Side-chain substitutions in an antibody Fv against oyster lysozyme 3

The target is the I-type lysozyme domain of lysozyme 3 from Crassostrea virginica: TGIVSQQCLQCICNVESGCKAIGCHFDVNSDSCGYFQIKEGYWHDCGSPGSSWRSCANDLACASKCVQAYMSRYIGFSGCSHSCESYARIHNGGPAGCKHTNTLGYWSHVHAQGCS

The starting Fv, with each chain numbered sequentially: VH: EVQLVQSGAEVKKPGSSVKVSCKASGGFSSNETISWVRQAPGQGLEWMGVILPTYGLANYAQKFQGRVTITADESTSTAYMELSSLRSEDTAVYYCARSKPPHDEFGSWGQGTLVTVSS VL: NFMLTQPHSVSESPGKTVTISCTRSSGSIGSNDLQWYQQRPGSAPTTVIYEGNKRPSGVPDRFSGSIDSSSNSASLTISGLKTEDEADYYCQSVDVLKMLYVFGGGTKLTVL

Modelled complex:
Amino acid sequence: TGIVSQQCLQCICNVESGCKAIGCHFDVNSDSCGYFQIKEGYWHDCGSPGSSWRSCANDLACASKCVQAYMSRYIGFSGCSHSCESYARIHNGGPAGCKHTNTLGYWSHVHAQGCS
Amino acid sequence: EVQLVQSGAEVKKPGSSVKVSCKASGGFSSNETISWVRQAPGQGLEWMGVILPTYGLANYAQKFQGRVTITADESTSTAYMELSSLRSEDTAVYYCARSKPPHDEFGSWGQGTLVTVSS
Amino acid sequence: NFMLTQPHSVSESPGKTVTISCTRSSGSIGSNDLQWYQQRPGSAPTTVIYEGNKRPSGVPDRFSGSIDSSSNSASLTISGLKTEDEADYYCQSVDVLKMLYVFGGGTKLTVL
């Protein structure tokens, strides 16, 4: 349970990994792991749930909890509406991601999963 | 122990601006926040706004929206609060205060900066 | 937006117990985002209670905090009052989803 709807989480999960525990893969400057392709810094920002970043990211319940905590932490700072678009863009681009045009492409992919 | 050290007292005329600094001796970690809180003579504490320095994201109390700007410079570990269009009722001690998750307690406070607005 | 309401002043004799209330105007009061600060004249505030009922290191155990959800209020209780406890006390809360912080109006504690 949390501020991000389960439908929205599913759409993000599908875009990131096909919603599977796909392990860790190098992405830009560091590894991204698991269902939601979470970086280690993201995991720290969400309160470091579970026993480790890699194990949490590859466990759907733990990774979902982390996404919920991350969004709860940053949506208020962002100034954006509390919507799946904002959450997706923050997931992709960080705490200010919902204000950056470079996350609109990512949102387009999440939206195509059936979320709005 | 992180110390917050603020700039010195200021005397300003109505209609001008003031910019108060707050240096964090241990730097900013990624999820720390700096809030600004003021206290007029004989009055209570009044929260003005908060910044998340690592991301440059700020949020302001509605009362100060449009008059206050809170910024931070990570390279100098310093937060700033600028208040414009000063009036006599803005005479107050201005504090910076640091909060670090998992709780939103103001665990460290600066020494305060007296700003006096007089004609 | 919500307000936190405190009595303007309270007084009590040394050695006795005092309770300072903090009532939230809308939304539920919760321990996770409720703090109490002490401020002596000429000084910055210091934390005496965080997360509703927890004491920072160095704060005597005669300071305690509680939440009453039925009255939507928090209480700071100081037992064994000492003259050094004479100060202003503020409760504070936050709406974490809006990152909006709110202080109570403050309570002047007099120890006579």

Every structure and binding outcome here comes from computation, and none has been measured at the bench.

Design 1. With heavy-chain Pro101Ile and light-chain Met99Gln, predicted binding goes up. In CDR-H3, Ile101 keeps the proline's contact with target Arg73 and also reaches target Phe77. In CDR-L3, Gln99 lies against target Gly76 and Phe77 as the methionine did, but brings an amide capable of hydrogen bonding. Heavy-chain Leu57 also picks up target Ser78, and light-chain Leu97 gains a backbone hydrogen bond to target His82. Either substitution could be responsible, and both carry forward in what is now the current lead.

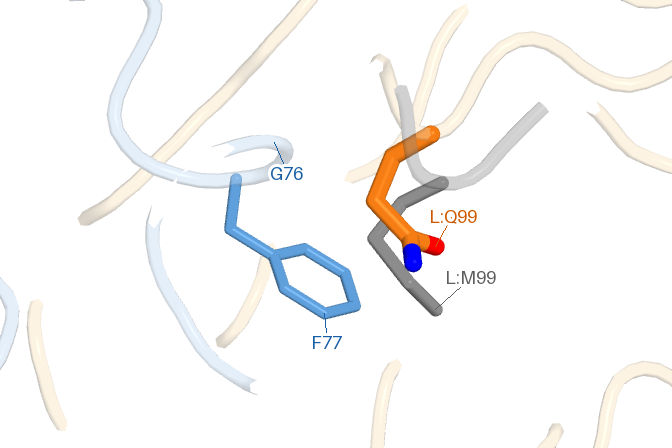
Light-chain Met99Gln beside target Gly76 and Phe77, with the old side chain in gray, the new one in orange and target residues in blue. The close-ups each come from a single predicted structure, whose polar contacts are dashed; only those that persist from model to model count as bonds in the text.

Design 2. Heavy-chain Pro53Val with light-chain Leu97Ser/Lys98Ala/Gln99Lys is predicted to be a setback. Leu97 in CDR-L3 rests on target Ile3 and Ser72 and hydrogen bonds through its backbone to target Gly76 and His82, whereas serine only grazes the latter pair. Lys99 keeps the glutamine's packing, and the other two positions have little or no target contact. Losing the leucine's nonpolar bulk is a plausible cause, though it is not isolated.

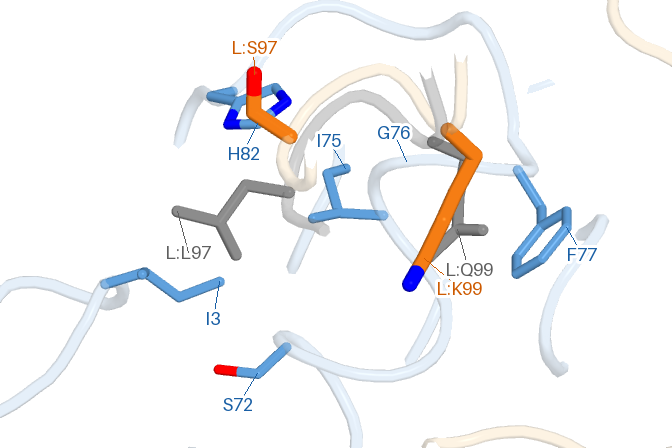
Light-chain Leu97Ser/Gln99Lys with target Ile3, Ser72, Gly76, Phe77 and His82.

Design 3. The Fv with heavy-chain Leu57Val/Ile101Leu and light-chain Gln99Leu is expected to bind less avidly than the current lead, though with some doubt. Leu57 in CDR-H2 spans target Phe77, Ser78, Pro95, Ala96 and Lys99, of which the shorter valine reaches only Phe77 and Ala96. Leu99 packs as the glutamine did, but nearby light-chain Leu97 loses its backbone hydrogen bonds. Leu101 adds a backbone hydrogen bond to target Arg73 and contact with target Tyr74, apparently too little to compensate.

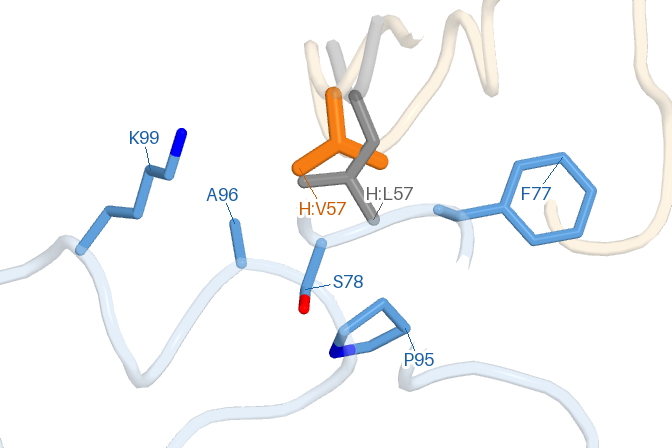
Heavy-chain Leu57Val with target Phe77, Ser78, Pro95, Ala96 and Lys99.

Design 4. With heavy-chain Ser99Thr/Lys100Arg/Glu105Tyr and light-chain Val96Ile, modelled binding rises. Ile96 in CDR-L3 settles against target Arg73, where the valine, one carbon smaller, had no stable contact. The three CDR-H3 substitutions make no lasting contact themselves but may reshape their loop, since heavy-chain Ile101 trades target Phe77 for Asp45 and heavy-chain Pro102 meets target Gly47. Heavy-chain Leu52 also gains target Pro95, while the light chain gives up the bond to target His82 and Gln99's packing against target Gly76. All four substitutions join the current lead, and the credit cannot be divided among them.

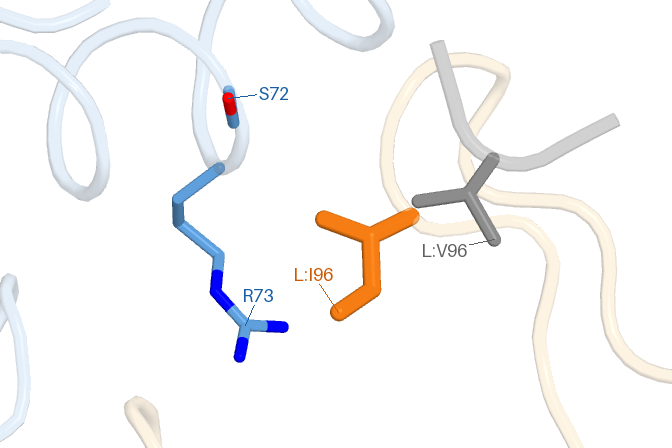
Light-chain Val96Ile with target Ser72 and Arg73.

Design 5. Heavy-chain Asn59Lys with light-chain Leu97Ser is a predicted step back. In CDR-H2, Asn59 hydrogen bonds to the backbone of target Gly76, and lysine replaces that bond with packing against target Phe77. Ser97 again gives up the leucine's hold on target Ile3 and Ser72, along with the backbone bond to target Gly76. Both losses could matter.

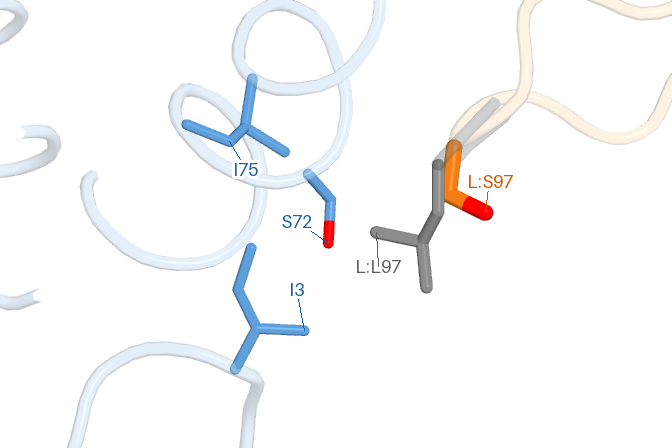
Light-chain Leu97Ser with target Ile3, Ser72 and Ile75.

Design 6. With light-chain Leu34Val/Val94Leu, the Fv is expected to bind less tightly than the current lead. Position 34 in CDR-L1 has no stable target contact either way, and Leu94 in CDR-L3 only brushes target Arg73. Light-chain Ile96 and Gln99 gain some packing, while light-chain Leu97 loses its bond to target Gly76. The effect is probably indirect, perhaps through how the loops are supported.

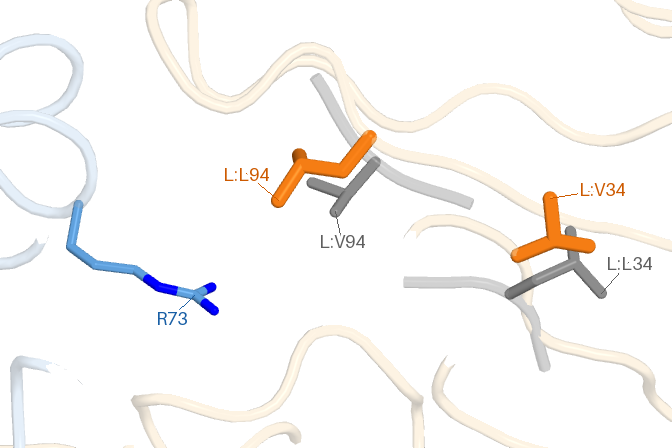
Light-chain Leu34Val/Val94Leu with target Arg73.

Design 7. With heavy-chain Thr33Ile/Thr99Ser/Ile101Pro and light-chain Ile96Val, computed binding goes down. Three of these restore starting residues: Pro101 loses target Tyr74, Val96 only skims target Arg73, and Ser99 stays out of contact. Ile33 in CDR-H1 meets target Phe77 just as threonine did. Light-chain Leu97 loses its backbone bond, and new hydrogen bonds from heavy-chain Asn31 to target Asp45 and Tyr74 do not rescue the design. The result fits the idea that the two isoleucines around target Arg73 are useful.

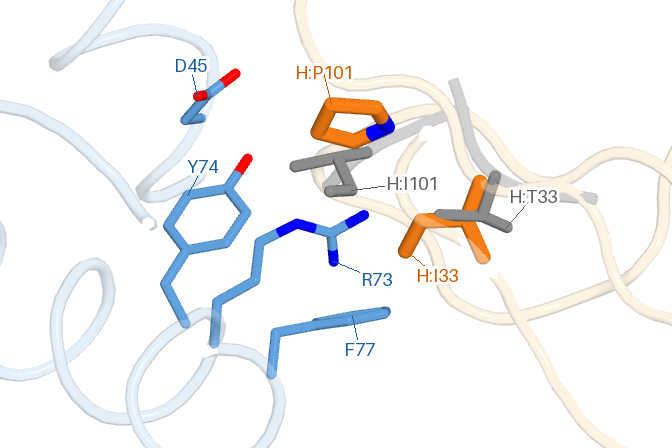
Heavy-chain Thr33Ile/Ile101Pro with target Asp45, Arg73, Tyr74 and Phe77.

Design 8. Heavy-chain Asp104Arg with light-chain Gln99Glu is modelled as a setback. Asp104 in CDR-H3 forms a salt bridge with target Arg73, and arginine removes it while bringing like charges together. In the current lead, Gln99 hydrogen bonds to the backbone of that same target residue. Glutamate loses this bond, presumably because a carboxylate has no hydrogen to donate to a carbonyl. Heavy-chain Ile101 also slips off target Asp45 and Tyr74.

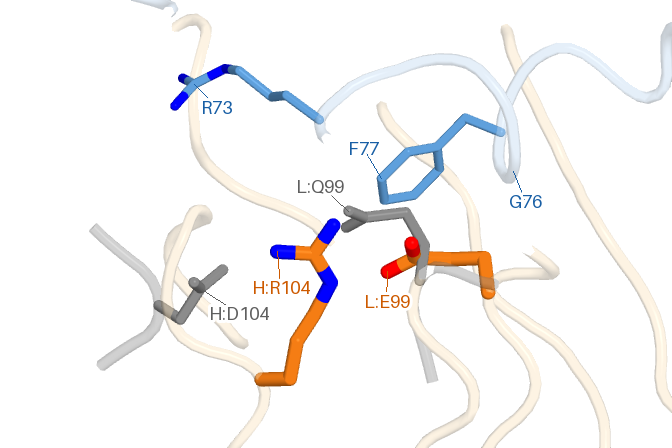
Heavy-chain Asp104Arg and light-chain Gln99Glu with target Arg73, Gly76 and Phe77.

Design 9. The Fv with heavy-chain Ser29Ala and light-chain Gly30Thr is predicted to bind about as avidly as the current lead. These CDR-H1 and CDR-L1 positions have no persistent target contact before or after, which suggests why small changes pass unnoticed. Neither is kept.

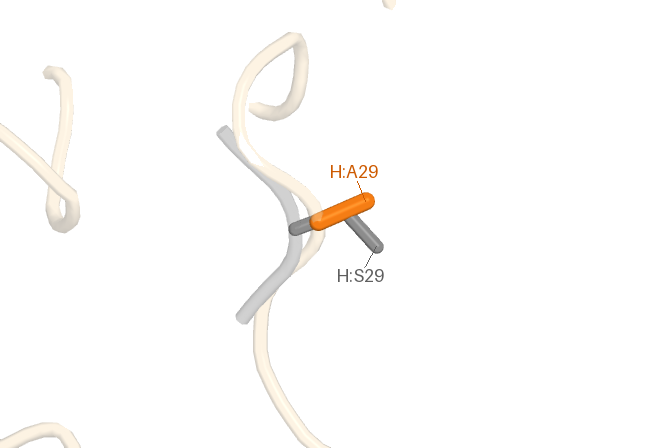
Heavy-chain Ser29Ala, with no target residue near enough to draw.

Design 10. With heavy-chain Tyr55Met and light-chain Gln99Val, predicted binding drops sharply. Met55 in CDR-H2 still touches target Pro95 but lacks the flat aromatic face that suits a proline ring. Val99 lies against target Gly76 and Phe77, yet its side chain cannot hydrogen bond to the backbone of target Arg73. The Fv also shifts on the target, and heavy-chain Leu52, Leu57 and Ile101 lose target Pro95, Ala96 and Asp45, respectively. That wider disturbance may explain the size of the drop, despite new bonds from CDR-H1 to target Arg73.

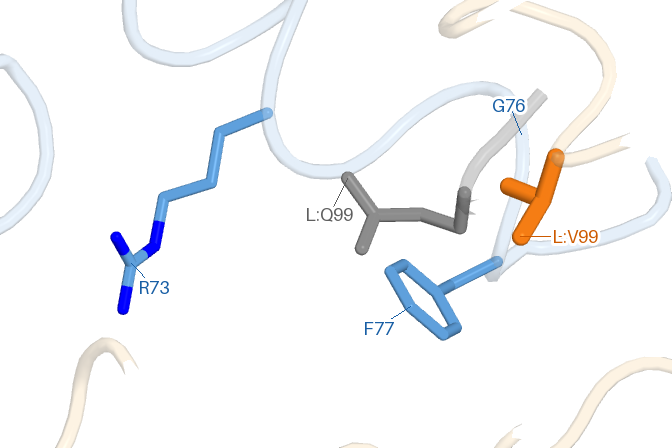
Light-chain Gln99Val with target Arg73, Gly76 and Phe77.

Design 11. Heavy-chain His103Glu with light-chain Lys98Thr/Gln99Glu is predicted to be a major setback. Position 103 in CDR-H3 and position 98 in CDR-L3 remain at the fringe of the interface. Glu99 again lacks the bond to the backbone of target Arg73, and heavy-chain Ile101 comes away from target Asp45 and Arg73. All three substitutions make the Fv more negative, so simply adding negative charge near the target's arginine does not seem to help.

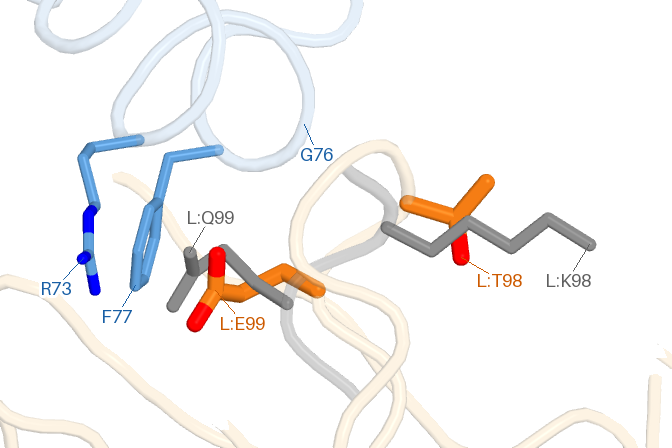
Light-chain Lys98Thr/Gln99Glu with target Arg73, Gly76 and Phe77.

Design 12. With heavy-chain Tyr55Ile/Pro102Asn, the Fv is expected to bind far less avidly than the current lead. Tyr55 normally rests on target Pro95, while Pro102 touches target Gly47 and makes a backbone hydrogen bond to target Arg73. The variant cannot be placed reliably, so its contacts are unknown. Removing an aromatic ring and loosening CDR-H3 are both reasonable suspects.

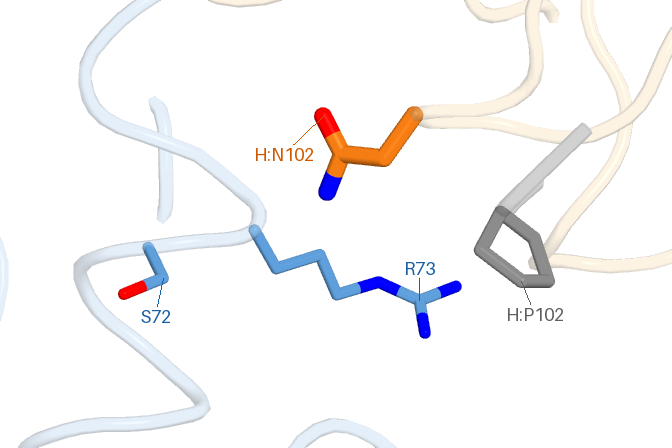
Heavy-chain Pro102Asn with target Ser72 and Arg73, the old binder superimposed on the new pose.

Design 13. With heavy-chain Leu57Trp/Pro102Trp, modelled binding falls steeply. Leu57 fits against target Phe77, Ser78, Pro95 and Ala96, and Pro102 sits by target Gly47 and Arg73. Tryptophan may be too large for one or both sites, but the new complex is too uncertain to show which.

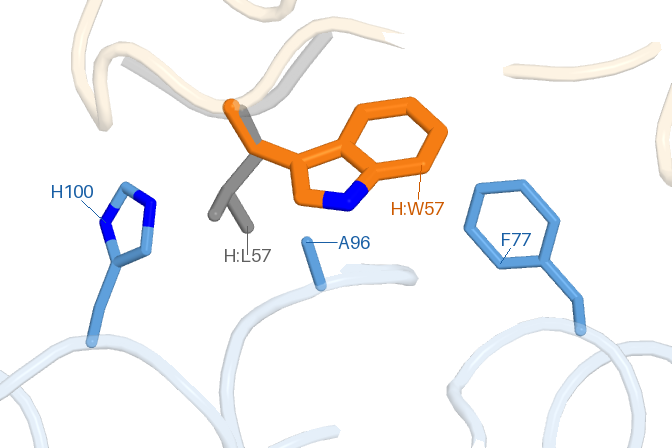
Heavy-chain Leu57Trp with target Phe77, Ala96 and His100, the old binder overlaid on the new pose.

Design 14. Heavy-chain Thr54Ile/Ile101Val is predicted to be a wash, and the current lead stays. Position 54 in CDR-H2 does not engage the target, and Val101 covers target Asp45, Arg73 and Tyr74 as isoleucine does, so a smaller beta-branched residue seems sufficient. Light-chain Leu97 loses its backbone bond to target Gly76 at no evident cost, a caution against blaming earlier setbacks on that bond alone.

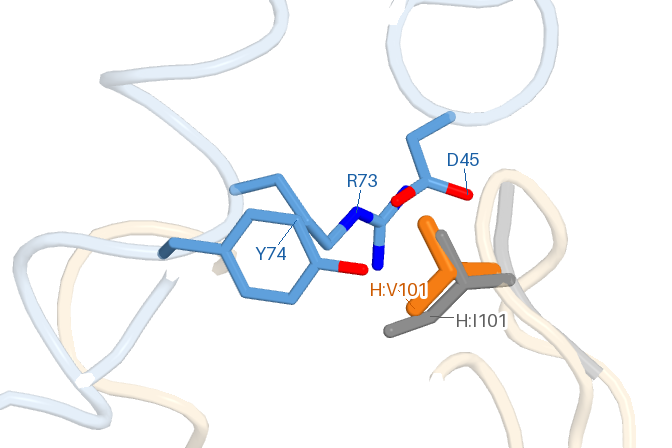
Heavy-chain Ile101Val with target Asp45, Arg73 and Tyr74.

Design 15. The Fv with heavy-chain Ser29Leu/Thr54Val/Ile101Val is expected to bind about as well as the current lead, and does not replace it. Val101 again preserves the isoleucine's contacts, and the other two positions stay off the target. Heavy-chain Asn31 and Pro102 gain contacts with target Asp45 while light-chain Leu97 loses its backbone bond, with no clear net effect.

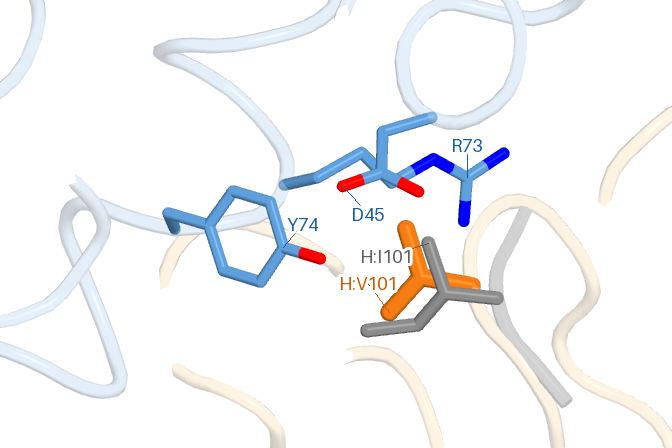
Heavy-chain Ile101Val beside target Asp45, Arg73 and Tyr74.

Design 16. With heavy-chain Ser29Ala and light-chain Val94Leu/Leu100Ile, computed binding dips slightly. None of these positions holds a stable target contact, so the contacts do not explain the dip. Val94Leu also appears in design 6, hinting that CDR-L3 prefers valine there.

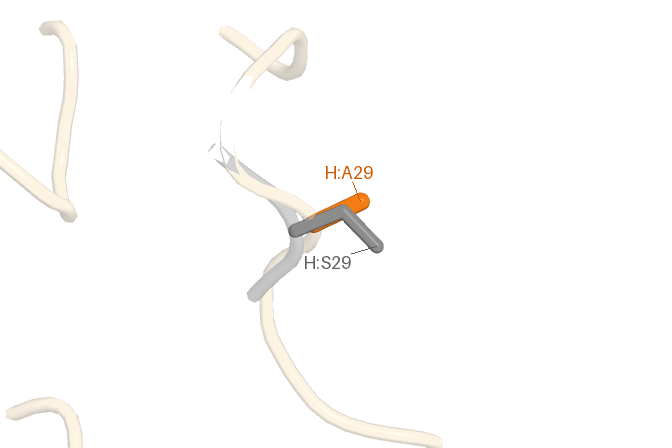
Heavy-chain Ser29Ala, with no target residue within drawing range.

Design 17. Heavy-chain Gly107Asp with light-chain Gly52Asn/Asp95Glu is a predicted improvement. These residues, in CDR-H3, CDR-L2 and CDR-L3 respectively, have no lasting target contact before or after. The only gain is that light-chain Gln99 again rests on target Gly76, which hardly explains the result. Replacing two glycines might steady the loops, but that is conjecture. All three substitutions enter the current lead.

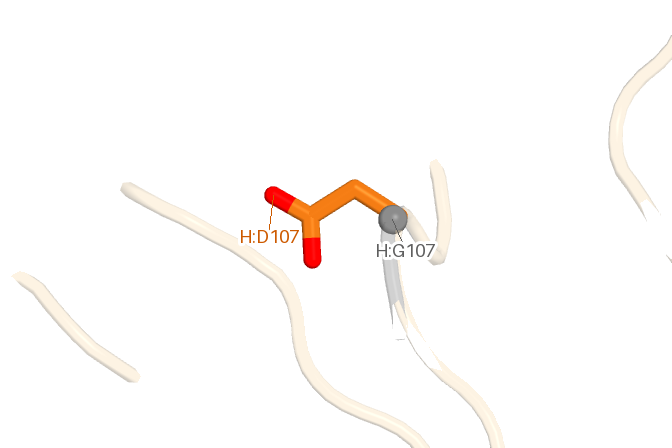
Heavy-chain Gly107Asp, with no target residue close enough to show.

Design 18. With heavy-chain Ser30Phe/Val50Leu and light-chain Leu97Asn, the Fv is expected to bind much less avidly than the current lead. Beforehand, Ser30 in CDR-H1 grazes target Tyr74, Val50 in CDR-H2 abuts target Phe77, and Leu97 covers target Ile3 and Ser72. No dependable arrangement emerges for the variant. Crowding on the heavy-chain side and a lost hydrophobic contact on the light-chain side could both contribute.

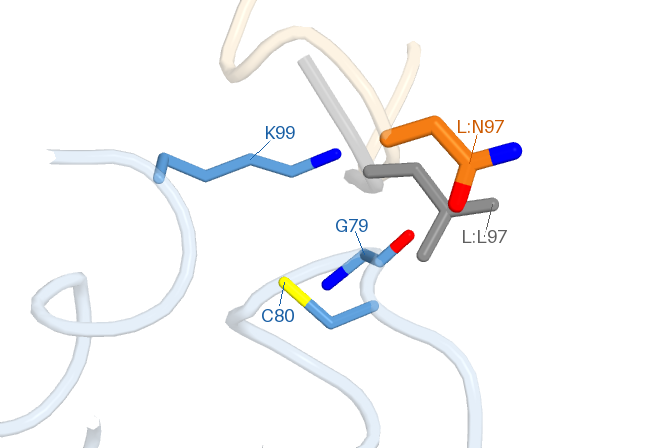
Light-chain Leu97Asn with target Gly79, Cys80 and Lys99, the old binder superimposed on the new pose.

Design 19. With heavy-chain Tyr55Phe and light-chain Ile96Gln/Leu97Asn/Gln99Ser, predicted binding goes down a long way. Phe55 keeps the contact with target Pro95, so suspicion falls on CDR-L3. There Gln96 scarcely reaches target Arg73, and the short Ser99 loses the bond to that residue's backbone. Asn97 retains the backbone bond to target Gly76 and hydrogen bonds to target Ser72, but leaves target Ile3. A new polar bond apparently cannot make up for these losses.

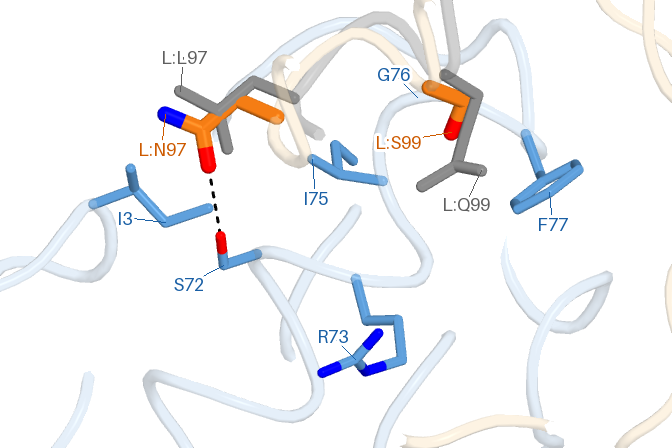
Light-chain Leu97Asn/Gln99Ser with target Ile3, Ser72, Arg73, Gly76 and Phe77.

The best overall is design 17, which has a confidently modelled interface and is predicted to bind far better than the start. It carries heavy-chain Ser99Thr/Lys100Arg/Pro101Ile/Glu105Tyr/Gly107Asp and light-chain Gly52Asn/Asp95Glu/Val96Ile/Met99Gln.

Its sequence: VH: EVQLVQSGAEVKKPGSSVKVSCKASGGFSSNETISWVRQAPGQGLEWMGVILPTYGLANYAQKFQGRVTITADESTSTAYMELSSLRSEDTAVYYCARTRIPHDYFDSWGQGTLVTVSS VL: NFMLTQPHSVSESPGKTVTISCTRSSGSIGSNDLQWYQQRPGSAPTTVIYENNKRPSGVPDRFSGSIDSSSNSASLTISGLKTEDEADYYCQSVEILKQLYVFGGGTKLTVL

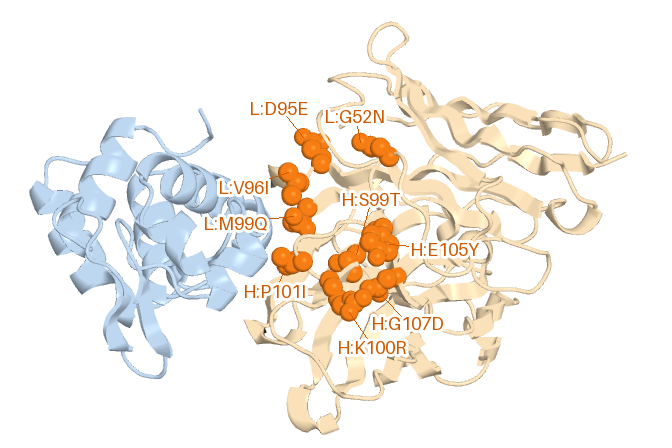
The whole final complex, with the target in pale blue, the binder in pale orange and side chains that differ from the start as orange spheres.

The predictions favor a binder that surrounds target Arg73 and Phe77, although each preference is inferred from substitutions made in groups. Around target Arg73, they favor aspartate at heavy-chain 104 for the salt bridge, isoleucine or valine at heavy-chain 101, proline at heavy-chain 102 and isoleucine at light-chain 96. Glutamine at light-chain 99 links the two target residues, bonding to the arginine's backbone while lying against the phenylalanine. The nonpolar target patch of Phe77, Pro95 and Ala96 suits the modestly sized heavy-chain Thr33, Val50, Leu52 and Leu57, with the ring of heavy-chain Tyr55 on the proline. Target Ile3 and Ser72 are best served by leucine at light-chain 97.

The changes to avoid, going by the same predictions, are polar residues at light-chain 96 and 97, replacement of light-chain Gln99 or heavy-chain Pro102, charge reversal at heavy-chain 104, loss of the ring at heavy-chain 55, and extra bulk at heavy-chain 50 or 57. Heavy-chain 29 and 54 appear tolerant, but other positions outside the contact surface can move predicted binding in either direction.